Changes to a nanobody modelled against a HicB-like antitoxin

An isoleucine on a strand of the target is the most distinctive residue of this site, with several side chains of the starting nanobody gathered around it. The target is the HicB-like antitoxin of toxin-antitoxin system domain-containing protein, possibly a single domain of it. All structures and binding outcomes described here are computed predictions, not measurements.

Target sequence: MIRTYQYYAIFNFAEDGINVTFPDLPGCITCGDSVDEALLMAKEALELFLDGEPVEDIPPPQWLMPELLNLKDKAYLIEASITYY

Starting nanobody (VHH) sequence: QVQLQESGGGLVQPGGSLRLSCAASGSISAIYSTGWYRQPPGKQREWVATILSNGRIIYADSVKGRFAISRDNAKNTVYLQMNDLKPEDTAVYYCNAKAHGRLSWGQGTQVTVSS

Predicted structure:
């Protein structure tokens, strides 16, 4: 069975790269040196986070459109598909 | 393959301190993230702190200002310095490591904060 999940990621643009966090998934954290790399890393981090959790323990997405408090922040919707056997 | 071993847990009084260690071995060059998590008795595992390969550190709000994560690259070890410990910090503490395509967990170390 394949389940598809969508969560917003916050991209924080810092001097030495891009920090990626997921407001609804504490500890699902990564980084990249460009937007394209950070998007790829965000998808991988989300997949690893979700694949390691039972379905009943996965927090529902509650953050629908973040209020961005930092001019260096952007929100991206990240999609992951997890196969359950 | 990355193998992780936590150590440094124990019994401590409120207000005390402990330093946890997470020693990594195996294919460690691909690790981009090392995190600390804790599972209080009867509760879900919760995130505590993360250190990224680029040196960035992020803390959960509940531990900010009391806990400090650090890394010793020569020893391939990540530390969690826990200060001003409270009974609610009682949990099994786990570290994990994220490398491209793989997530590895340690076995956990018990921290008990009790009067």

Residues are numbered sequentially along each chain, not by an antibody scheme. The isoleucine is target I29, contacted by binder W47, T50, L52 and I58. The site also includes helical target residues, such as M41 and E44, and acidic loop residues, such as D16 and E53. Each candidate is made from, and compared with, the best design so far, called the reference.

(1) L52V shortens a CDR2 side chain that rests against target I29 and T30. Predicted affinity is lower, and the starting design remains the reference. The candidate has no reliable bound pose, so its contacts cannot be read. Valine is hydrophobic too, but it branches nearer the backbone and may not reach across the strand as leucine does.

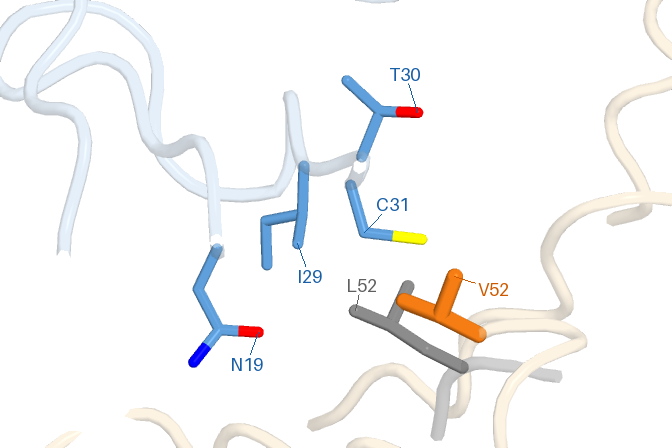
L52V beside target N19, I29, T30 and C31, with the old side chain in gray, the new one in orange and target residues in blue. Each close-up shows one of several predicted models, with close polar atoms joined by dashes; the text counts only contacts that most of the models share.

(2) N54L+G101L places leucines in CDR2 and CDR3. Binder N54 only grazes target N19 and C31, while binder G101 makes a backbone hydrogen bond to target E44. The pair has lower predicted affinity and is dropped. No dependable pose emerges. Leucine may suit the polar surroundings of position 54 poorly, or may crowd the backbone at 101, but the two effects cannot be separated.

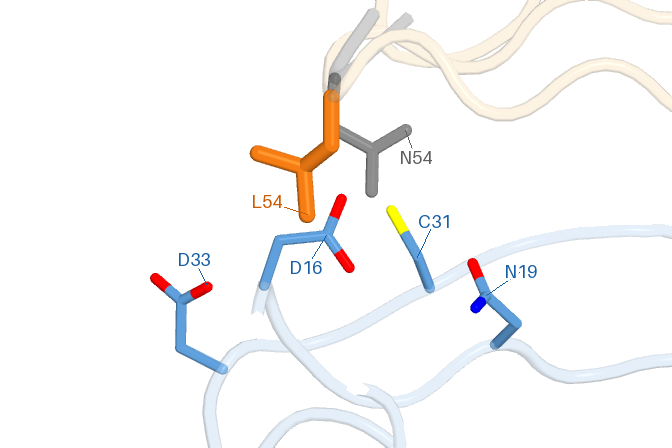
N54L with target D16, N19, C31 and D33.

(3) R56T replaces a CDR2 arginine that forms a salt bridge with target D16 and lies against target N19. Predicted affinity falls, and the change is not kept. The complex is too uncertain to assign contacts. Threonine, short and polar, may be unable to supply either the charge pairing or the packing of arginine.

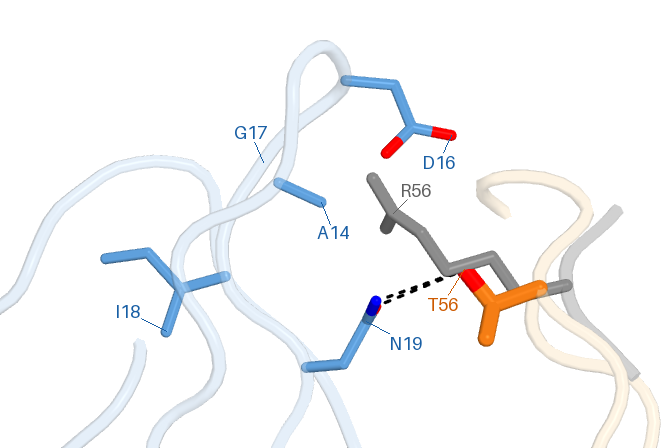
R56T near target A14, D16 and N19.

(4) S53K changes a CDR2 serine that has no persistent contact with the target. Predicted affinity is higher, and this candidate becomes the reference. The lysine has no persistent contact either, so contacts do not explain the gain. Added positive charge near an acidic target is one possible cause.

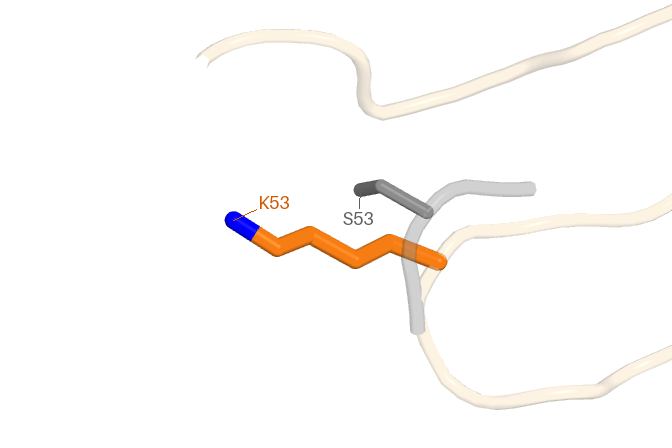
S53K, with no target residue near enough to be drawn.

(5) N54H alters the next CDR2 residue, which in the current reference hydrogen-bonds to target N19. The result is much higher predicted affinity, and the reference now carries S53K+N54H. The histidine only brushes target D16, C31 and D33, while in CDR3 binder K98 gains packing against target L48. Such light contacts do not account for so large a gain, although a polar ring able to donate hydrogen bonds plausibly suits a place near two aspartates.

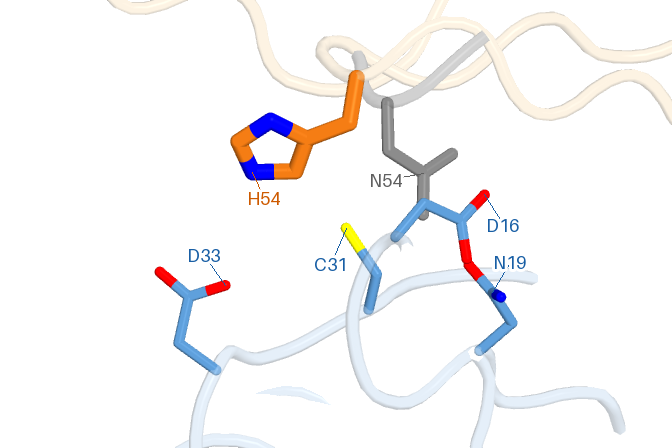
N54H among target D16, N19, C31 and D33.

(6) Y32P replaces a CDR1 tyrosine that packs against target M41 and hydrogen-bonds to target E44. Predicted affinity is lower, so the tyrosine stays. Proline makes only marginal contact with target T30, C31 and M41, and binder K98 loses its packing on target L48. New hydrogen bonds, from binder S33 to the backbone of target I29 and from binder H54 to target D33, apparently do not compensate for the missing aromatic ring and hydroxyl.

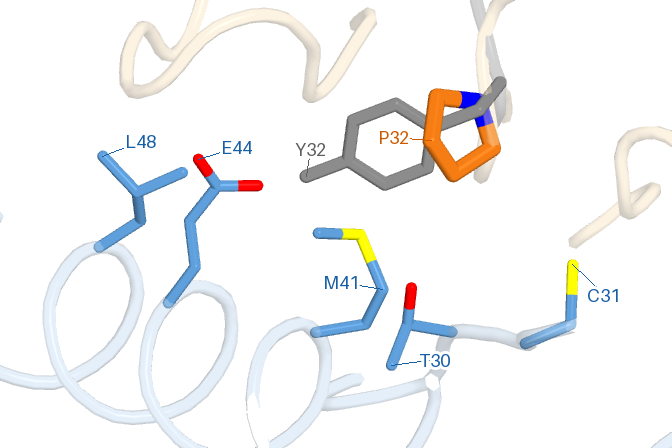
Y32P with target T30, C31, M41, E44 and L48.

(7) H54S puts a small hydroxyl side chain in place of the histidine, which lightly touches target D16, C31 and D33. Predicted affinity drops sharply, and the reference is unchanged. No reliable pose remains. The histidine seems to matter more than its sparse contacts suggest, and serine may simply be too short to reach the aspartates.

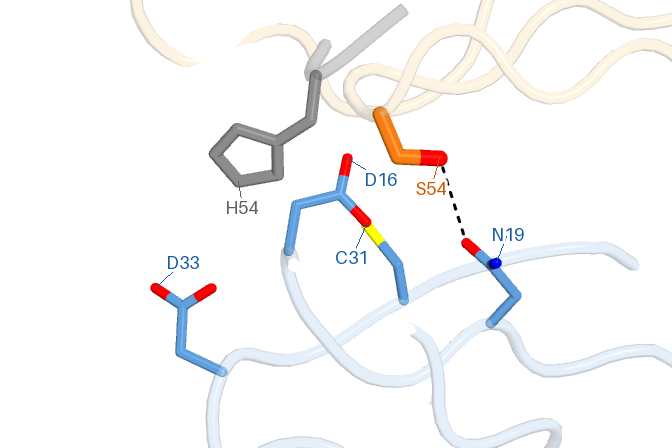
H54S with target D16, N19, C31 and D33.

(8) K98L exchanges a CDR3 lysine, packed against target L48, for an uncharged residue. This candidate has higher predicted affinity and becomes the reference. The leucine settles against target M41 and A45. Binder Y32 also rearranges, giving up its hydrogen bond to target E44 for one to target E37 and packing against target C31 and E37. This patch of the helix is nonpolar, so leucine probably fits it without the cost of shielding a charge from water.

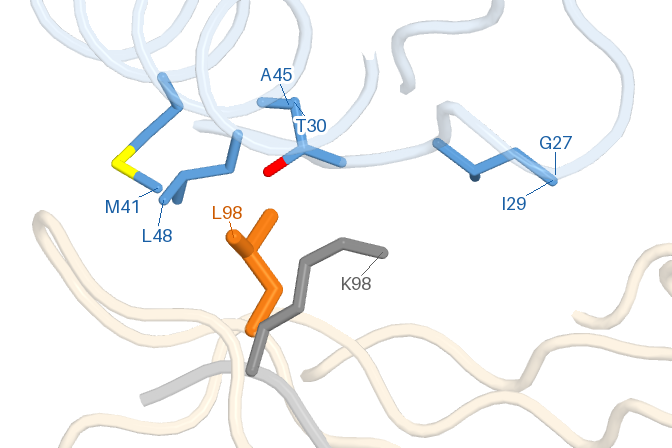
K98L facing target I29, T30, M41, A45 and L48.

(9) Y32P is now made in a reference where the tyrosine packs against target C31, E37 and M41 and hydrogen-bonds to E37. Predicted affinity is again lower, and the change is discarded. Proline retains only the M41 contact. Binder L98 trades target M41 for target L48, and binder S33 again bonds to the backbone of target I29. The tyrosine likely helps by spanning strand and helix, which proline is too compact to do.

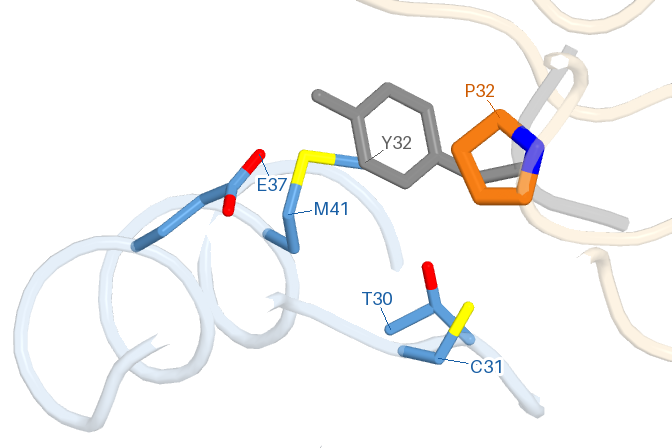
Y32P beside target T30, C31, E37 and M41.

(10) A99V enlarges a CDR3 residue that scarcely touches target M41 and E44. Predicted affinity is essentially unchanged, and the reference keeps alanine. Valine is just as peripheral, so its extra carbons appear to find nothing to pack against.

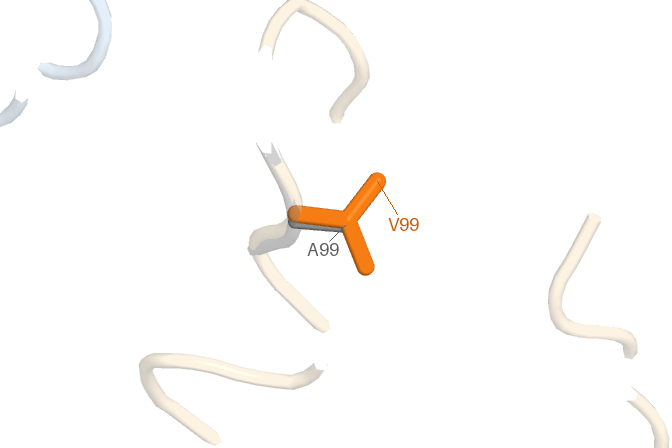
A99V, with no target residue within drawing range.

(11) T50F introduces an aromatic ring at a CDR2 position where threonine rests on target I29. Predicted affinity is much lower, and the threonine is retained. Phenylalanine still contacts I29, but the pose shifts: binder Y32 loses its packing and hydrogen bond with target E37, and binder W47 loses its packing on target G27. The space over I29 probably cannot hold the ring without displacing the nanobody.

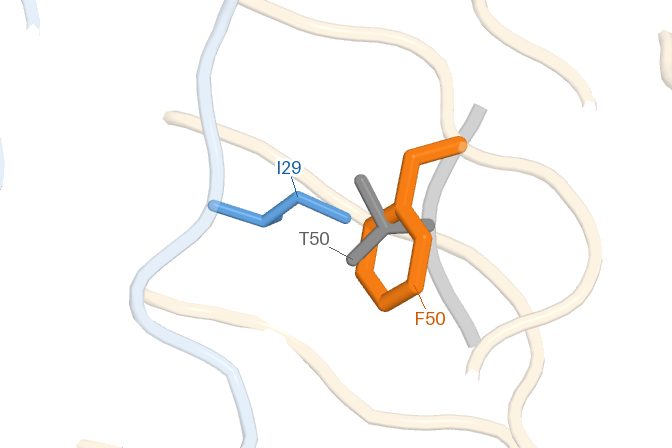
T50F against target I29.

(12) H54Q+L98S changes CDR2 and CDR3 together. In this reference, binder H54 packs against target D16 and hydrogen-bonds to target D33, and binder L98 lies on target M41 and A45. The combination lowers predicted affinity and is not adopted. Binder Q54 contacts target D16 and C31 and hydrogen-bonds to target N19, while binder S98 hydrogen-bonds to target T30. Elsewhere, binder S33 bonds to the backbone of target I29, and binder N96 and W105 engage target L48. Binder L103 leaves L48, however, and the bonds from binder R56 to target N12 and binder G101 to target E44 disappear. Lost nonpolar packing or the lost D33 bond could be responsible, and neither change can be singled out.

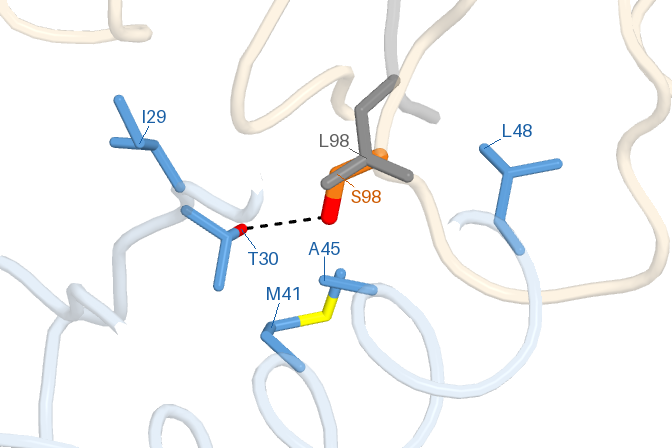
L98S with target I29, T30, M41, A45 and L48.

(13) A99S adds a hydroxyl to the CDR3 alanine that skims target M41 and E44. Predicted affinity stays about the same, as with valine, and the reference stands. Serine makes the same faint contacts, suggesting that this side chain contributes little to the interface.

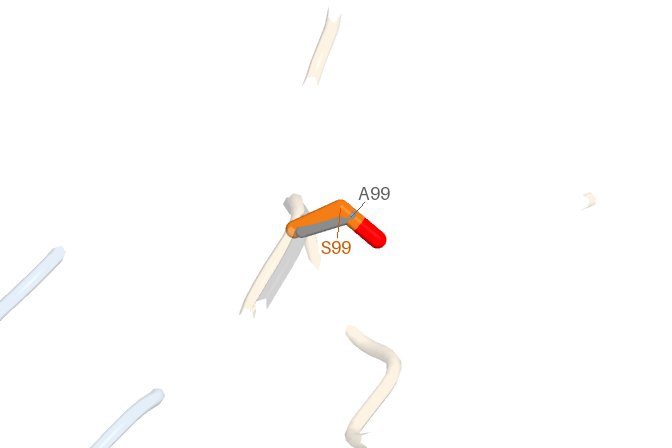
A99S, with no target residue close enough to appear.

(14) L52N substitutes a polar residue of similar size for the CDR2 leucine, which now covers target N19, I29, T30 and C31. A large fall in predicted affinity follows, and the leucine stays. The candidate has no trustworthy pose. Taken with L52V, this suggests that the position needs both the reach and the nonpolar character of leucine.

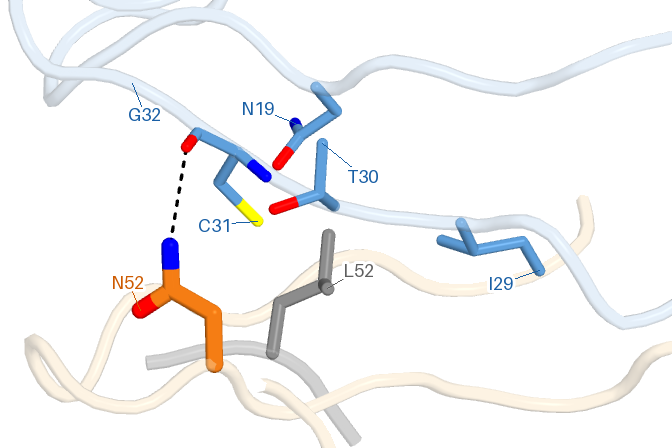
L52N over target N19, I29, T30 and C31.

(15) R56I removes the CDR2 arginine, which here hydrogen-bonds to target N12, pairs with target D16 and packs against target N19. Predicted affinity is comparable, and the reference keeps arginine. Isoleucine preserves only the N19 packing, while binder H54 gains contact with target C31 and binder S33 bonds to the backbone of target I29. The salt bridge thus appears dispensable in this setting. Isoleucine may pack better than threonine, though R56T was made in a different reference.

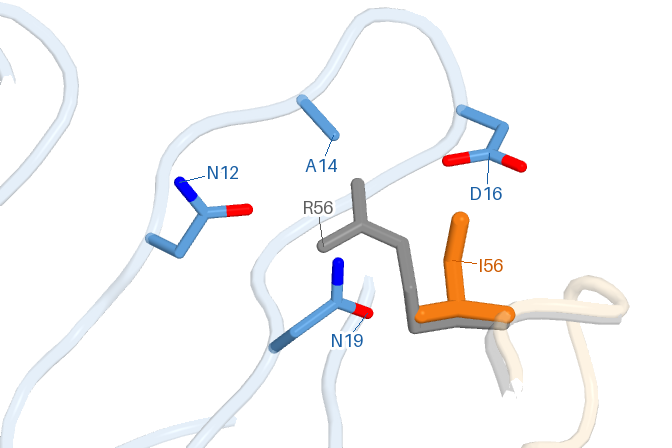
R56I near target N12, A14, D16 and N19.

(16) I58Y+H100R changes a CDR2 isoleucine that contacts target I29 and a CDR3 histidine that packs against target L40 and hydrogen-bonds to target E44. Predicted affinity rises, and both changes enter the reference. Binder Y58 keeps I29 and extends to target T21. Binder R100 lies along target L40, M41 and E44 and forms a salt bridge with E44, while binder R56 loses its bond to target N12. Wider coverage of the strands and charge pairing on the helix may both help, but their shares are unknown.

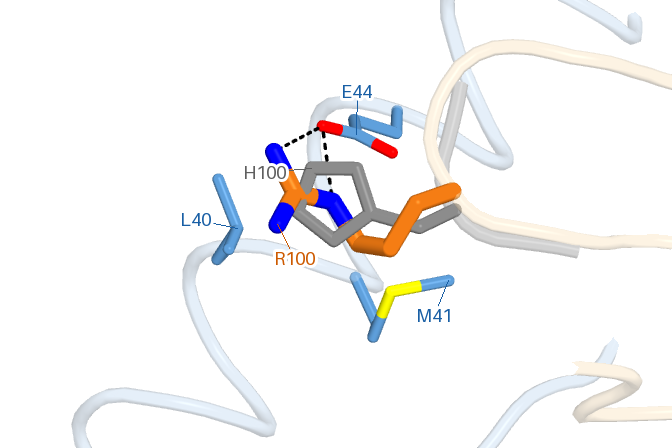
H100R beside target L40, M41 and E44.

(17) R100A truncates the CDR3 arginine that runs along target L40 and M41 and pairs with target E44. Predicted affinity is lower, and the arginine is retained. Alanine hardly reaches E44. Binder Y32 loses packing on target E37 and binder L98 on target M41, although binder R56 regains its bond to target N12. The long, charged side chain probably steadies its neighbours on the helix, but comparison with alanine does not show how much it adds over histidine.

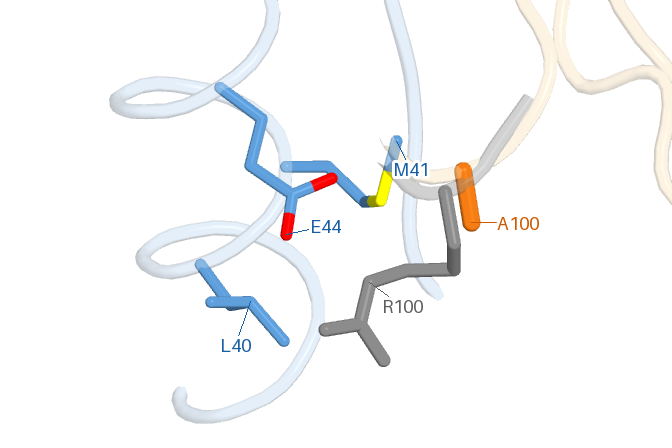
R100A with target L40, M41 and E44.

The best design overall is candidate 16, which carries S53K+N54H+I58Y+K98L+H100R. Its predicted affinity is much higher than that of the starting nanobody, and its interface is modelled with confidence.

Final nanobody sequence: QVQLQESGGGLVQPGGSLRLSCAASGSISAIYSTGWYRQPPGKQREWVATILKHGRIYYADSVKGRFAISRDNAKNTVYLQMNDLKPEDTAVYYCNALARGRLSWGQGTQVTVSS

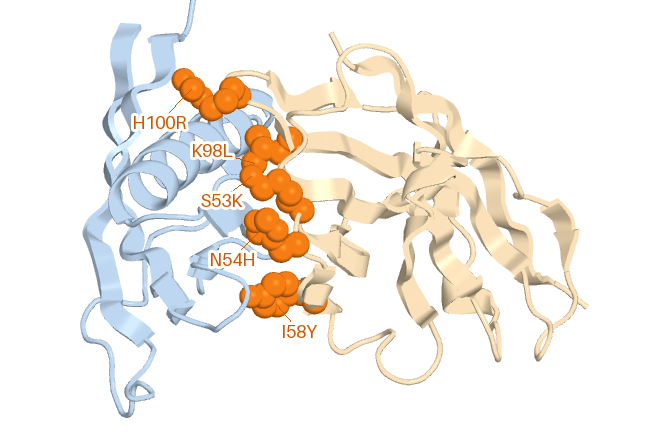
The whole final complex, with the target in pale blue, the binder in pale orange and side chains that differ from the start as orange spheres.

On the target's strands, the predictions favor close packing around I29, with a small residue at binder position 50 and leucine at 52, flanked by binder W47 and Y58. At the acidic edge they favor histidine at binder position 54, near target D33. Lysine is preferred to serine at 53 for unclear reasons, although it contacts target C31 in the final model. Arginine and isoleucine both serve at 56.

On the helix, the predictions favor binder Y32 reaching target E37 and M41, nonpolar binder L98 on target M41 and A45, and long, positive binder R100 paired with target E44. Binder position 99 tolerates alanine, valine or serine. The framework contacts of binder Y37, Q44 and R45 with target G27, D57 and E53, respectively, are present in both the starting and final models but are untested. The changes to avoid in the binder are a bulky ring at 50, a shorter or polar residue at 52, serine at 54, proline at 32, alanine at 100 and, at least in the starting design, threonine at 56.